Client: How does a nanobody grip a mostly helical surface where small alanines and aromatic rings lie among charged side chains? My target is an N-acetyltransferase from Hymenobacter.

Target: MLTQICRRRSPAAPQTPPFVLQPPTNQSLPMSIQHDSAAHRFTATQPEGTGELVYELPKTGVIDFVHTFVDEALRGQGVADELARAGLAYARAQHLKARTTCSFMASFAQRHHAEYADVLAA

Starting nanobody: QVQLQESGGGLVQAGGSLRLSCAASGSNFSRYERTWYRQAPGKQREWVATMINGKIVLYASSVEGRFTLSRDNAKNTVYLQMNSLKPEDTAVYYCNLTLGSRSYWGQGTQVTVSS

Folding the sequences together gives this model.
């Protein structure tokens, strides 16, 4: 099983998402993940660092996840898995078929195939 | 079996607020994707916001900063708090629950924002 983070490169600067004040409820605090559709990326932001998932839109109806990066300080906290889940949920919400050129994403998709079979490209 | 009950729609002036609720029965909430979609007359249905595994929330750019998705596990309910409403937010809002290949839809609740 390949658990390595795809290492092509970080973008020049991660974008910090705006925080939205949420009403108090009986819930865990959400991880701060922002989707920048113009930059084709999802960014996870924590005080100790960031992670990102980058995609391309190679043709109509297809999203290809091509790069995953997580700062060393965030390693072992499931940040890459949460980015993968955000990307695949976005693909589902937008009715896109997902390709996983990034090896981390390919491994994630394989481990969770039953959950995402409806969005994964054949 | 999962059944969904949406509530909280209505008529509100521009700049106002509404909170939509989507209560689910018969299921553990923490493993589902909970999604709000909306459809205005004559338009295709569009994605609004998704909560993933009760932890991660994604918003469409048109609502980010104005809408907040939250949950109450004890009531198995997801809330969409809609602030700073605009006439273009007028639509029928639909709740969806997805777990793998299983998908469940509510019947929709009307939100009308007058200028």
């Amino acid at each position: 099983m390949l658990t390595q983070i795809c290492r092509r490169r970080s973008p020049a600067a991660p974008q910090t998402p705006p925080f939205v004040l949420q009403p108090p409820t009986n819930q865990s605090l959400p991880m701060s993940i922002q989707h920048d559709s113009a930059a084709h990326r999802f960014t996870a932001t924590q005080p100790e660092g960031t992670g990102e998932l980058v995609y391309e839109l190679p043709k109509t109806g297809v999203i290809d996840f091509v790069h995953t990066f997580v700062d060393e300080a965030l390693r072992g906290q499931g940040v890459a898995d949460e980015l993968a889940r955000a990307g695949l949920a976005y693909a589902r919400a937008q009715h896109l078929k997902a390709r996983t050129t990034c090896s981390f994403m390919a491994s994630f998709a394989q481990r969770h195939h039953a959950e995402y079979a409806d969005v994964l490209a054949a | 079996q999962v059944q969904l009950q949406e509530s909280g729609g209505g008529l509100v002036q521009a700049g106002g607020s509404l909170r939509l609720s989507c209560a689910a029965s018969g299921s553990n909430f923490s493993r589902y994707e909970r999604t709000w979609y909306r459809q205005a007359p004559g338009k295709q249905r569009e994605w609004v916001a998704t909560m993933i595994n009760g932890k991660i929330v994604l918003y469409a750019s048109s609502v980010e900063g104005r809408f907040t998705l939250s949950r109450d596990n004890a009531k198995n309910t997801v809330y969409l708090q809609m602030n700073s409403l605009k006439p273009e937010d007028t639509a029928v809002y639909y709740c969806n629950l997805t777990l793998g290949s299983r998908s469940y839809w509510g019947q929709g609740t009307q939100v009308t924002v007058s200028s």

Consultant: It must cover the nonpolar patches while accommodating the charges. All structures and binding outcomes here are computed predictions, not measurements. Numbering is sequential along each chain, with no antibody scheme.

The binder's CDR2 lays I52 against target R85, A86 and A89, I56 against I33, and L58 against F42 and A86. Binder E33 and K55 form salt bridges with target R92 and E82, respectively. Framework W47 covers target Y90 and A93, and CDR3's T98 meets target R92.

Client: Compare the E33K, G100K candidate with the parent sequence. Which binds more tightly?

Consultant: The parent is predicted to, by far. Binder E33 in CDR1 pairs with target R92, so lysine would trade attraction for repulsion. G100 in CDR3 also grazes R92. The candidate has no reliable pose, and either lysine could be responsible.

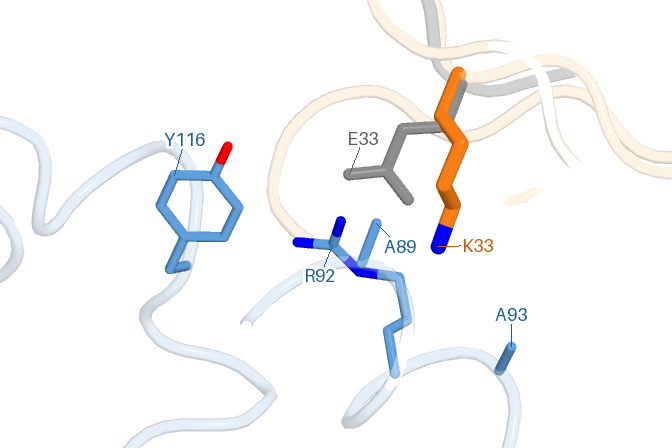
E33K laid onto the earlier pose near target A89, R92, A93 and Y116, with the old side chain gray, the new one orange and target residues blue. Here and below, any dashes link polar atoms that lie close in one sampled model; only those that persist from model to model count as bonds in the text.

Client: Does I52F with Y59D weaken binding?

Consultant: Yes, greatly, in the prediction. No dependable complex emerges. A rigid ring may not fit where binder I52 meets the target's helix, though the other edit adds a charge where CDR2's Y59 brushes target Q22.

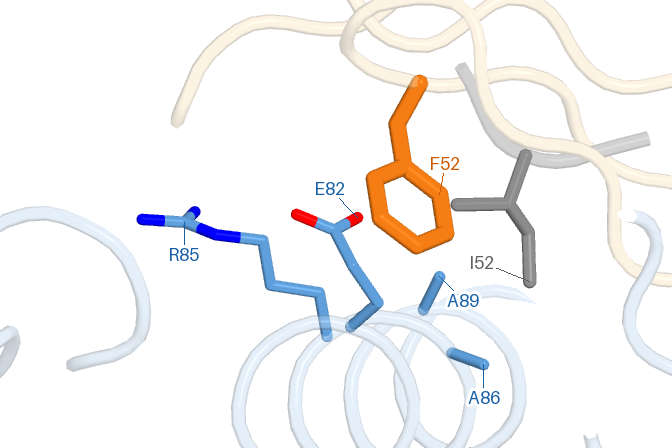
I52F beside target E82, R85, A86 and A89.

Client: Should I prioritize E33H with L58F?

Consultant: No, predicted binding falls sharply and the placement becomes uncertain. Histidine gives up the negative charge facing target R92, while phenylalanine may crowd target F42 and A86.

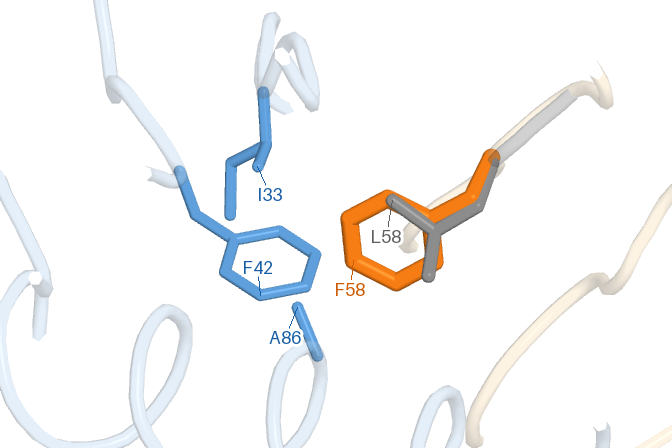
L58F laid onto the earlier pose near target I33, F42 and A86.

Client: If we make I52V and I56L, do we lose affinity?

Consultant: Yes, predicted affinity falls. The shorter V52 keeps target R85 but loses A86 and A89, while L56 keeps target I33 and adds A86. The binder shifts and its K55 bridge to target E82 breaks, so even conservative edits can disturb neighbors.

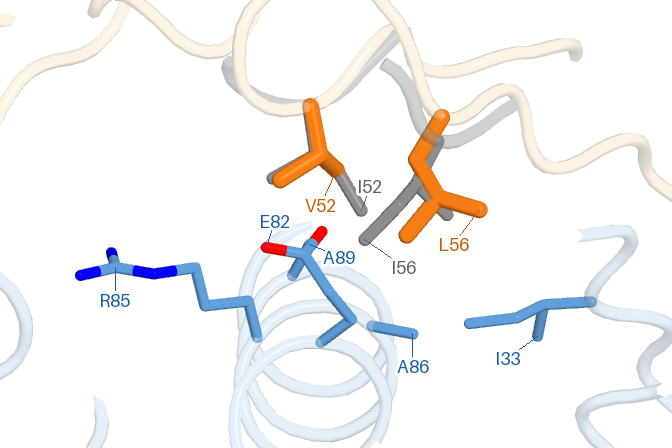
I56L and I52V with target I33, E82, R85, A86 and A89.

Client: Which binds better, the parent or I52N with Y59F?

Consultant: The parent, by a wide predicted margin. The candidate finds no convincing pose. Asparagine may be poorly satisfied against the methyl groups of target A86 and A89, while F59 merely drops a hydroxyl from a peripheral residue.

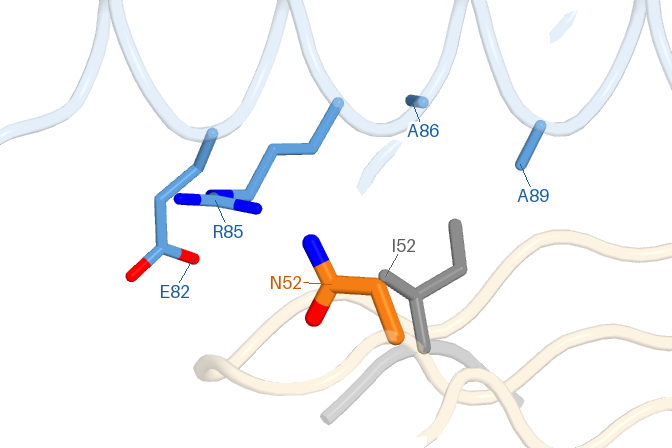
I52N near target E82, R85, A86 and A89.

Client: Does E33S with I52Y weaken binding?

Consultant: Yes, severely, the prediction says, leaving no trustworthy pose. Serine cannot form the salt bridge to target R92, and tyrosine brings bulk against the helix. Either could explain it.

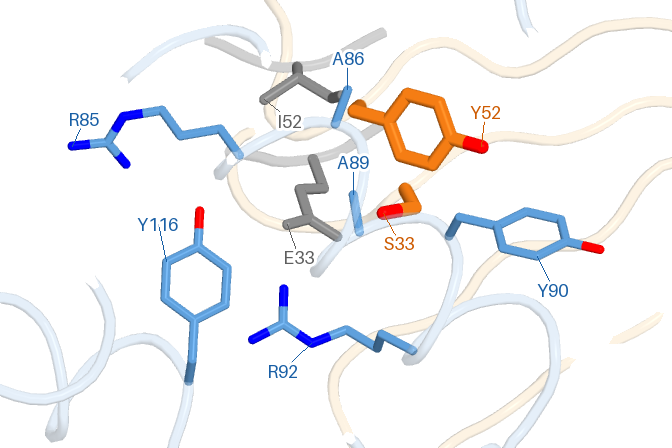
I52Y and E33S with target R85, A86, A89, Y90, R92 and Y116.

Client: Is K55Y with L58V worth prioritizing?

Consultant: No, expected binding drops steeply, and the binder's position is unresolved. Tyrosine removes the charge paired with target E82, and valine may fall short of target F42.

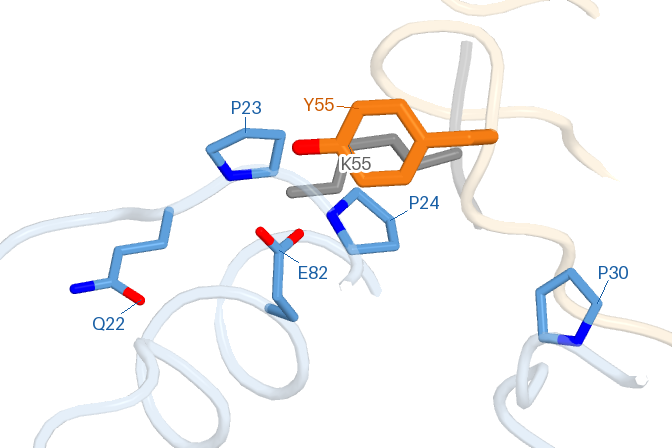
K55Y with target Q22, P23, P24, P30 and E82.

Client: Do T98Y and S103Q cost us affinity?

Consultant: No, we gain predicted affinity, and this becomes the parent sequence. Y98 lies against target R92 as threonine does, and CDR3 position 103 has no steady contact either way. The pose shifts, and binder S101 gains a backbone-to-backbone hydrogen bond with target E115. That may help, but neither edit can be credited alone.

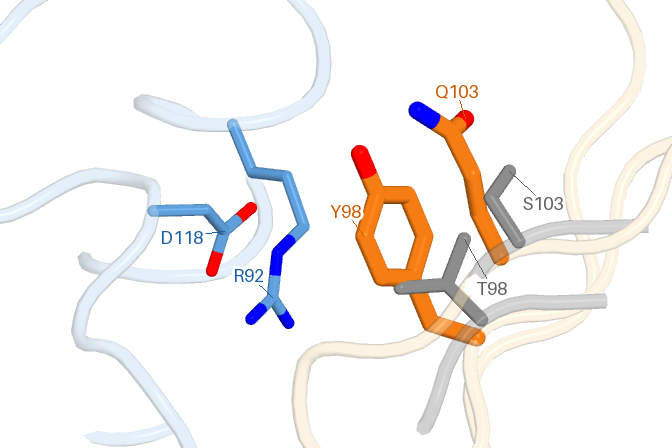
T98Y and S103Q with target R92 and D118.

Client: Compare R31F plus I56F with this parent. Which is tighter?

Consultant: The parent is predicted to be. Binder R31 in CDR1 bridges to target E115, though it also sits near the like charge of R85. F31 makes no lasting contact. F56 adds target M31 to I33 and E82, while binder E33 loses its packing against target R92. The lost bridge may outweigh the extra coverage.

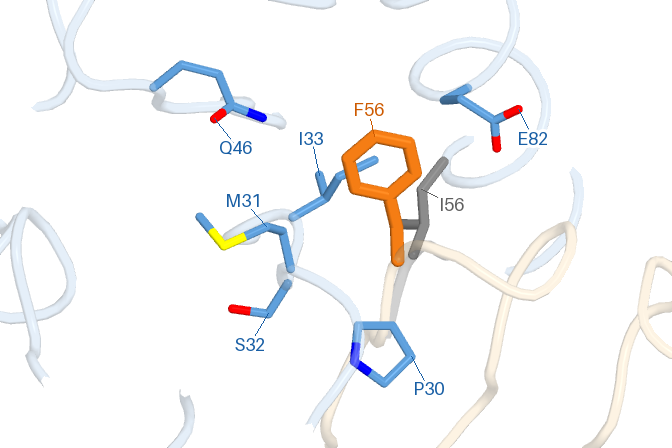
I56F, with the old binder laid onto the new pose, near target P30, M31, S32, I33, Q46 and E82.

Client: Does I52A with S101N weaken binding?

Consultant: No, predicted binding is about the same, and the parent stays. A52 only skims target A89, and N101 loses serine's hydrogen bonds to the backbone of target A114 and E115. However, binder N53 now reaches target R85, and I56 reaches R85 and A86, perhaps compensating.

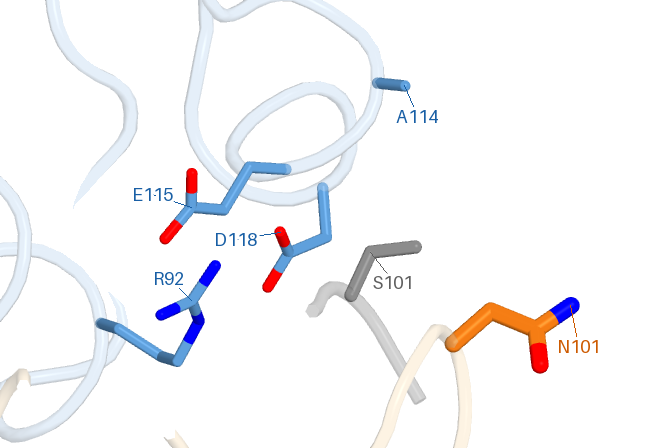
S101N near target R92, A114, E115 and D118.

Client: Should I prioritize I52S with Y98R?

Consultant: No, modelled binding is far weaker, with no settled pose. Serine puts a polar group by the target's alanines, and arginine replaces the ring against target R92 with a like charge. Both are plausible liabilities.

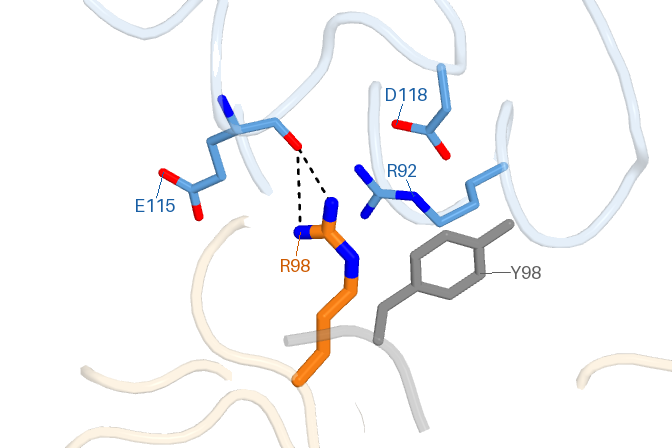
Y98R near target R92, E115 and D118.

Client: If we make T50Y and S101G, do we lose affinity?

Consultant: Yes, a large loss is predicted, and no credible complex forms. Binder T50 in CDR2 only grazes target A93, but tyrosine may overfill that gap. Glycine removes serine's hydroxyl near target A114 and may loosen CDR3.

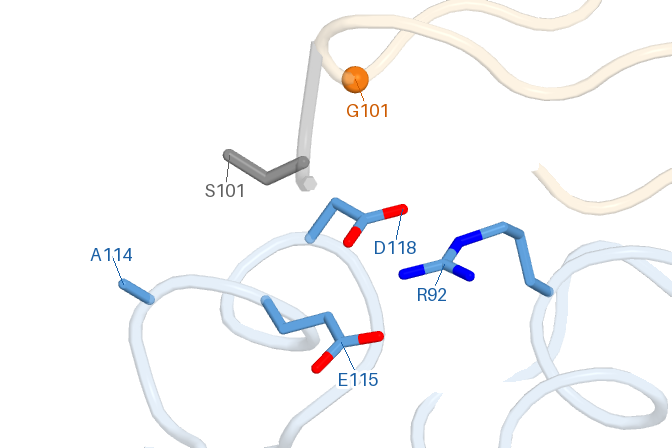
S101G near target R92, A114, E115 and D118.

Client: Which holds more tightly, the parent or I56F with Y98G?

Consultant: The predictions strongly favor the parent and cannot place the candidate. F56 enlarges the side chain by target I33 and E82, and glycine removes the one against target R92. Since F56 allows a pose when paired with R31F, I suspect glycine contributes.

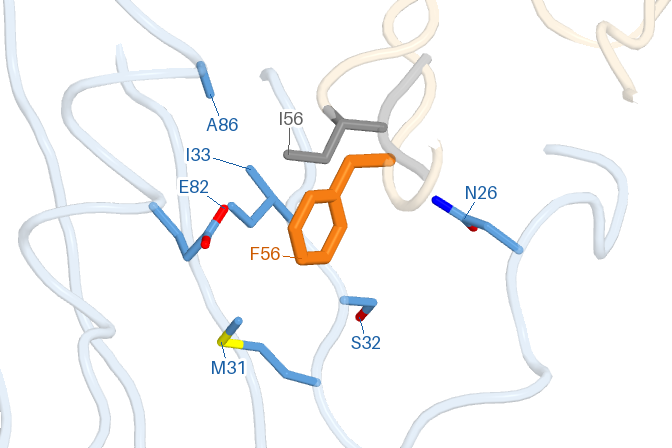
I56F with target N26, M31, S32, I33, E82 and A86.

Client: Does I52W with L58T weaken binding?

Consultant: Yes, predicted binding collapses, without a clear pose. Tryptophan may be too large against the helix, and threonine is shorter and more polar than the leucine that touches target F42, A86 and Y90 in this parent.

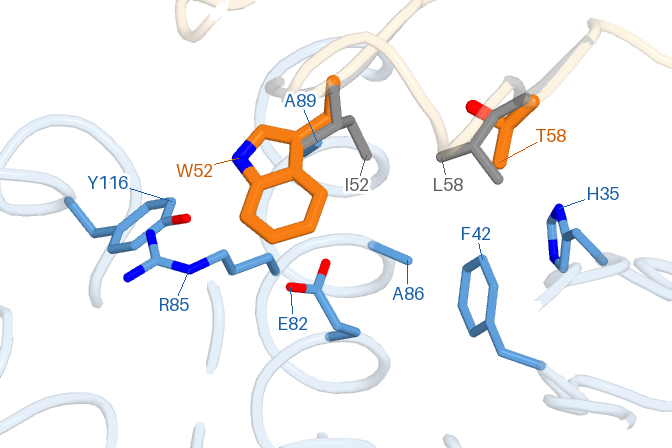
I52W and L58T laid onto the earlier pose near target H35, F42, E82, R85, A86, A89 and Y116.

Client: Should I prioritize Y98T with S101A?

Consultant: Yes, predicted binding rises, making this the parent. The restored T98 still meets target R92, so the ring is dispensable here. A101 exchanges the hydrogen bonds to target A114 and E115 for contact with D118, and binder E33 loses its packing against target R92. These contacts do not readily explain the gain.

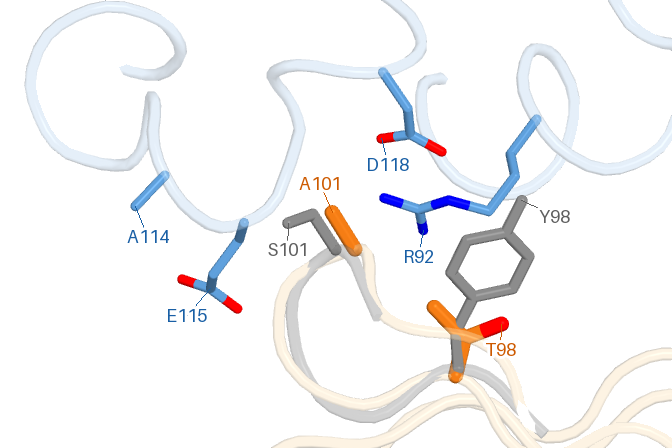
S101A and Y98T with target R92, A114, E115 and D118.

Client: Do we lose affinity with T50I and I56V?

Consultant: No, we gain it in the prediction, and both edits are kept. Where threonine only grazes target A93, I50 rests against A89 and A93. V56 keeps target I33 but releases E82, and binder W47 gains packing and a hydrogen bond with target Q94. Better nonpolar coverage of the alanines is a plausible cause, though the two edits are not separated.

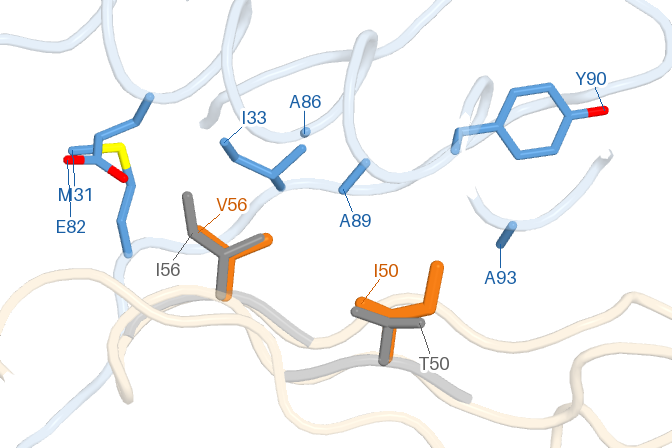
I56V and T50I with target M31, I33, E82, A86, A89, Y90 and A93.

Client: Which design comes out best overall?

Consultant: That last candidate, which differs from the start by T50I, I56V, S101A and S103Q. It is predicted to bind far better, with a confidently modelled interface.

Final nanobody: QVQLQESGGGLVQAGGSLRLSCAASGSNFSRYERTWYRQAPGKQREWVAIMINGKVVLYASSVEGRFTLSRDNAKNTVYLQMNSLKPEDTAVYYCNLTLGARQYWGQGTQVTVSS

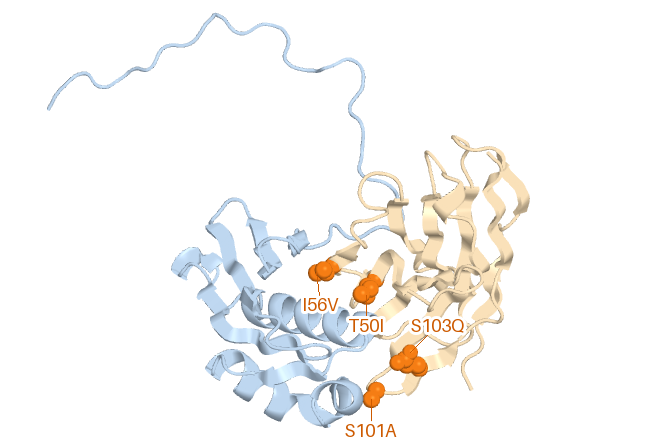
The whole final complex, with the target pale blue, the binder pale orange and side chains that differ from the start as orange spheres.

Client: So what does this target want from a binder?

Consultant: The predictions favor modest aliphatic side chains over target A86, A89 and A93 and nearby I33 and F42, supplied by binder I50, I52, V56 and L58. Binder W47 extends that patch to target Y90 and Q94. Around it they favor complementary charges: binder E33 with target R92, K55 with E82, and R31 with E115. In CDR3, threonine or tyrosine at 98 can meet target R92, and a small alanine at 101 sits well by target D118.

They disfavor rings at binder positions 50, 52, 56 and 58, polar or shortened replacements for L58, polar residues at 52, glycine at 98 or 101, broken salt bridges and positive charges facing target R92. Alanine at 52 appears tolerable when neighbors take over its contacts. Because every edit comes paired with another, these are patterns across candidates rather than isolated effects.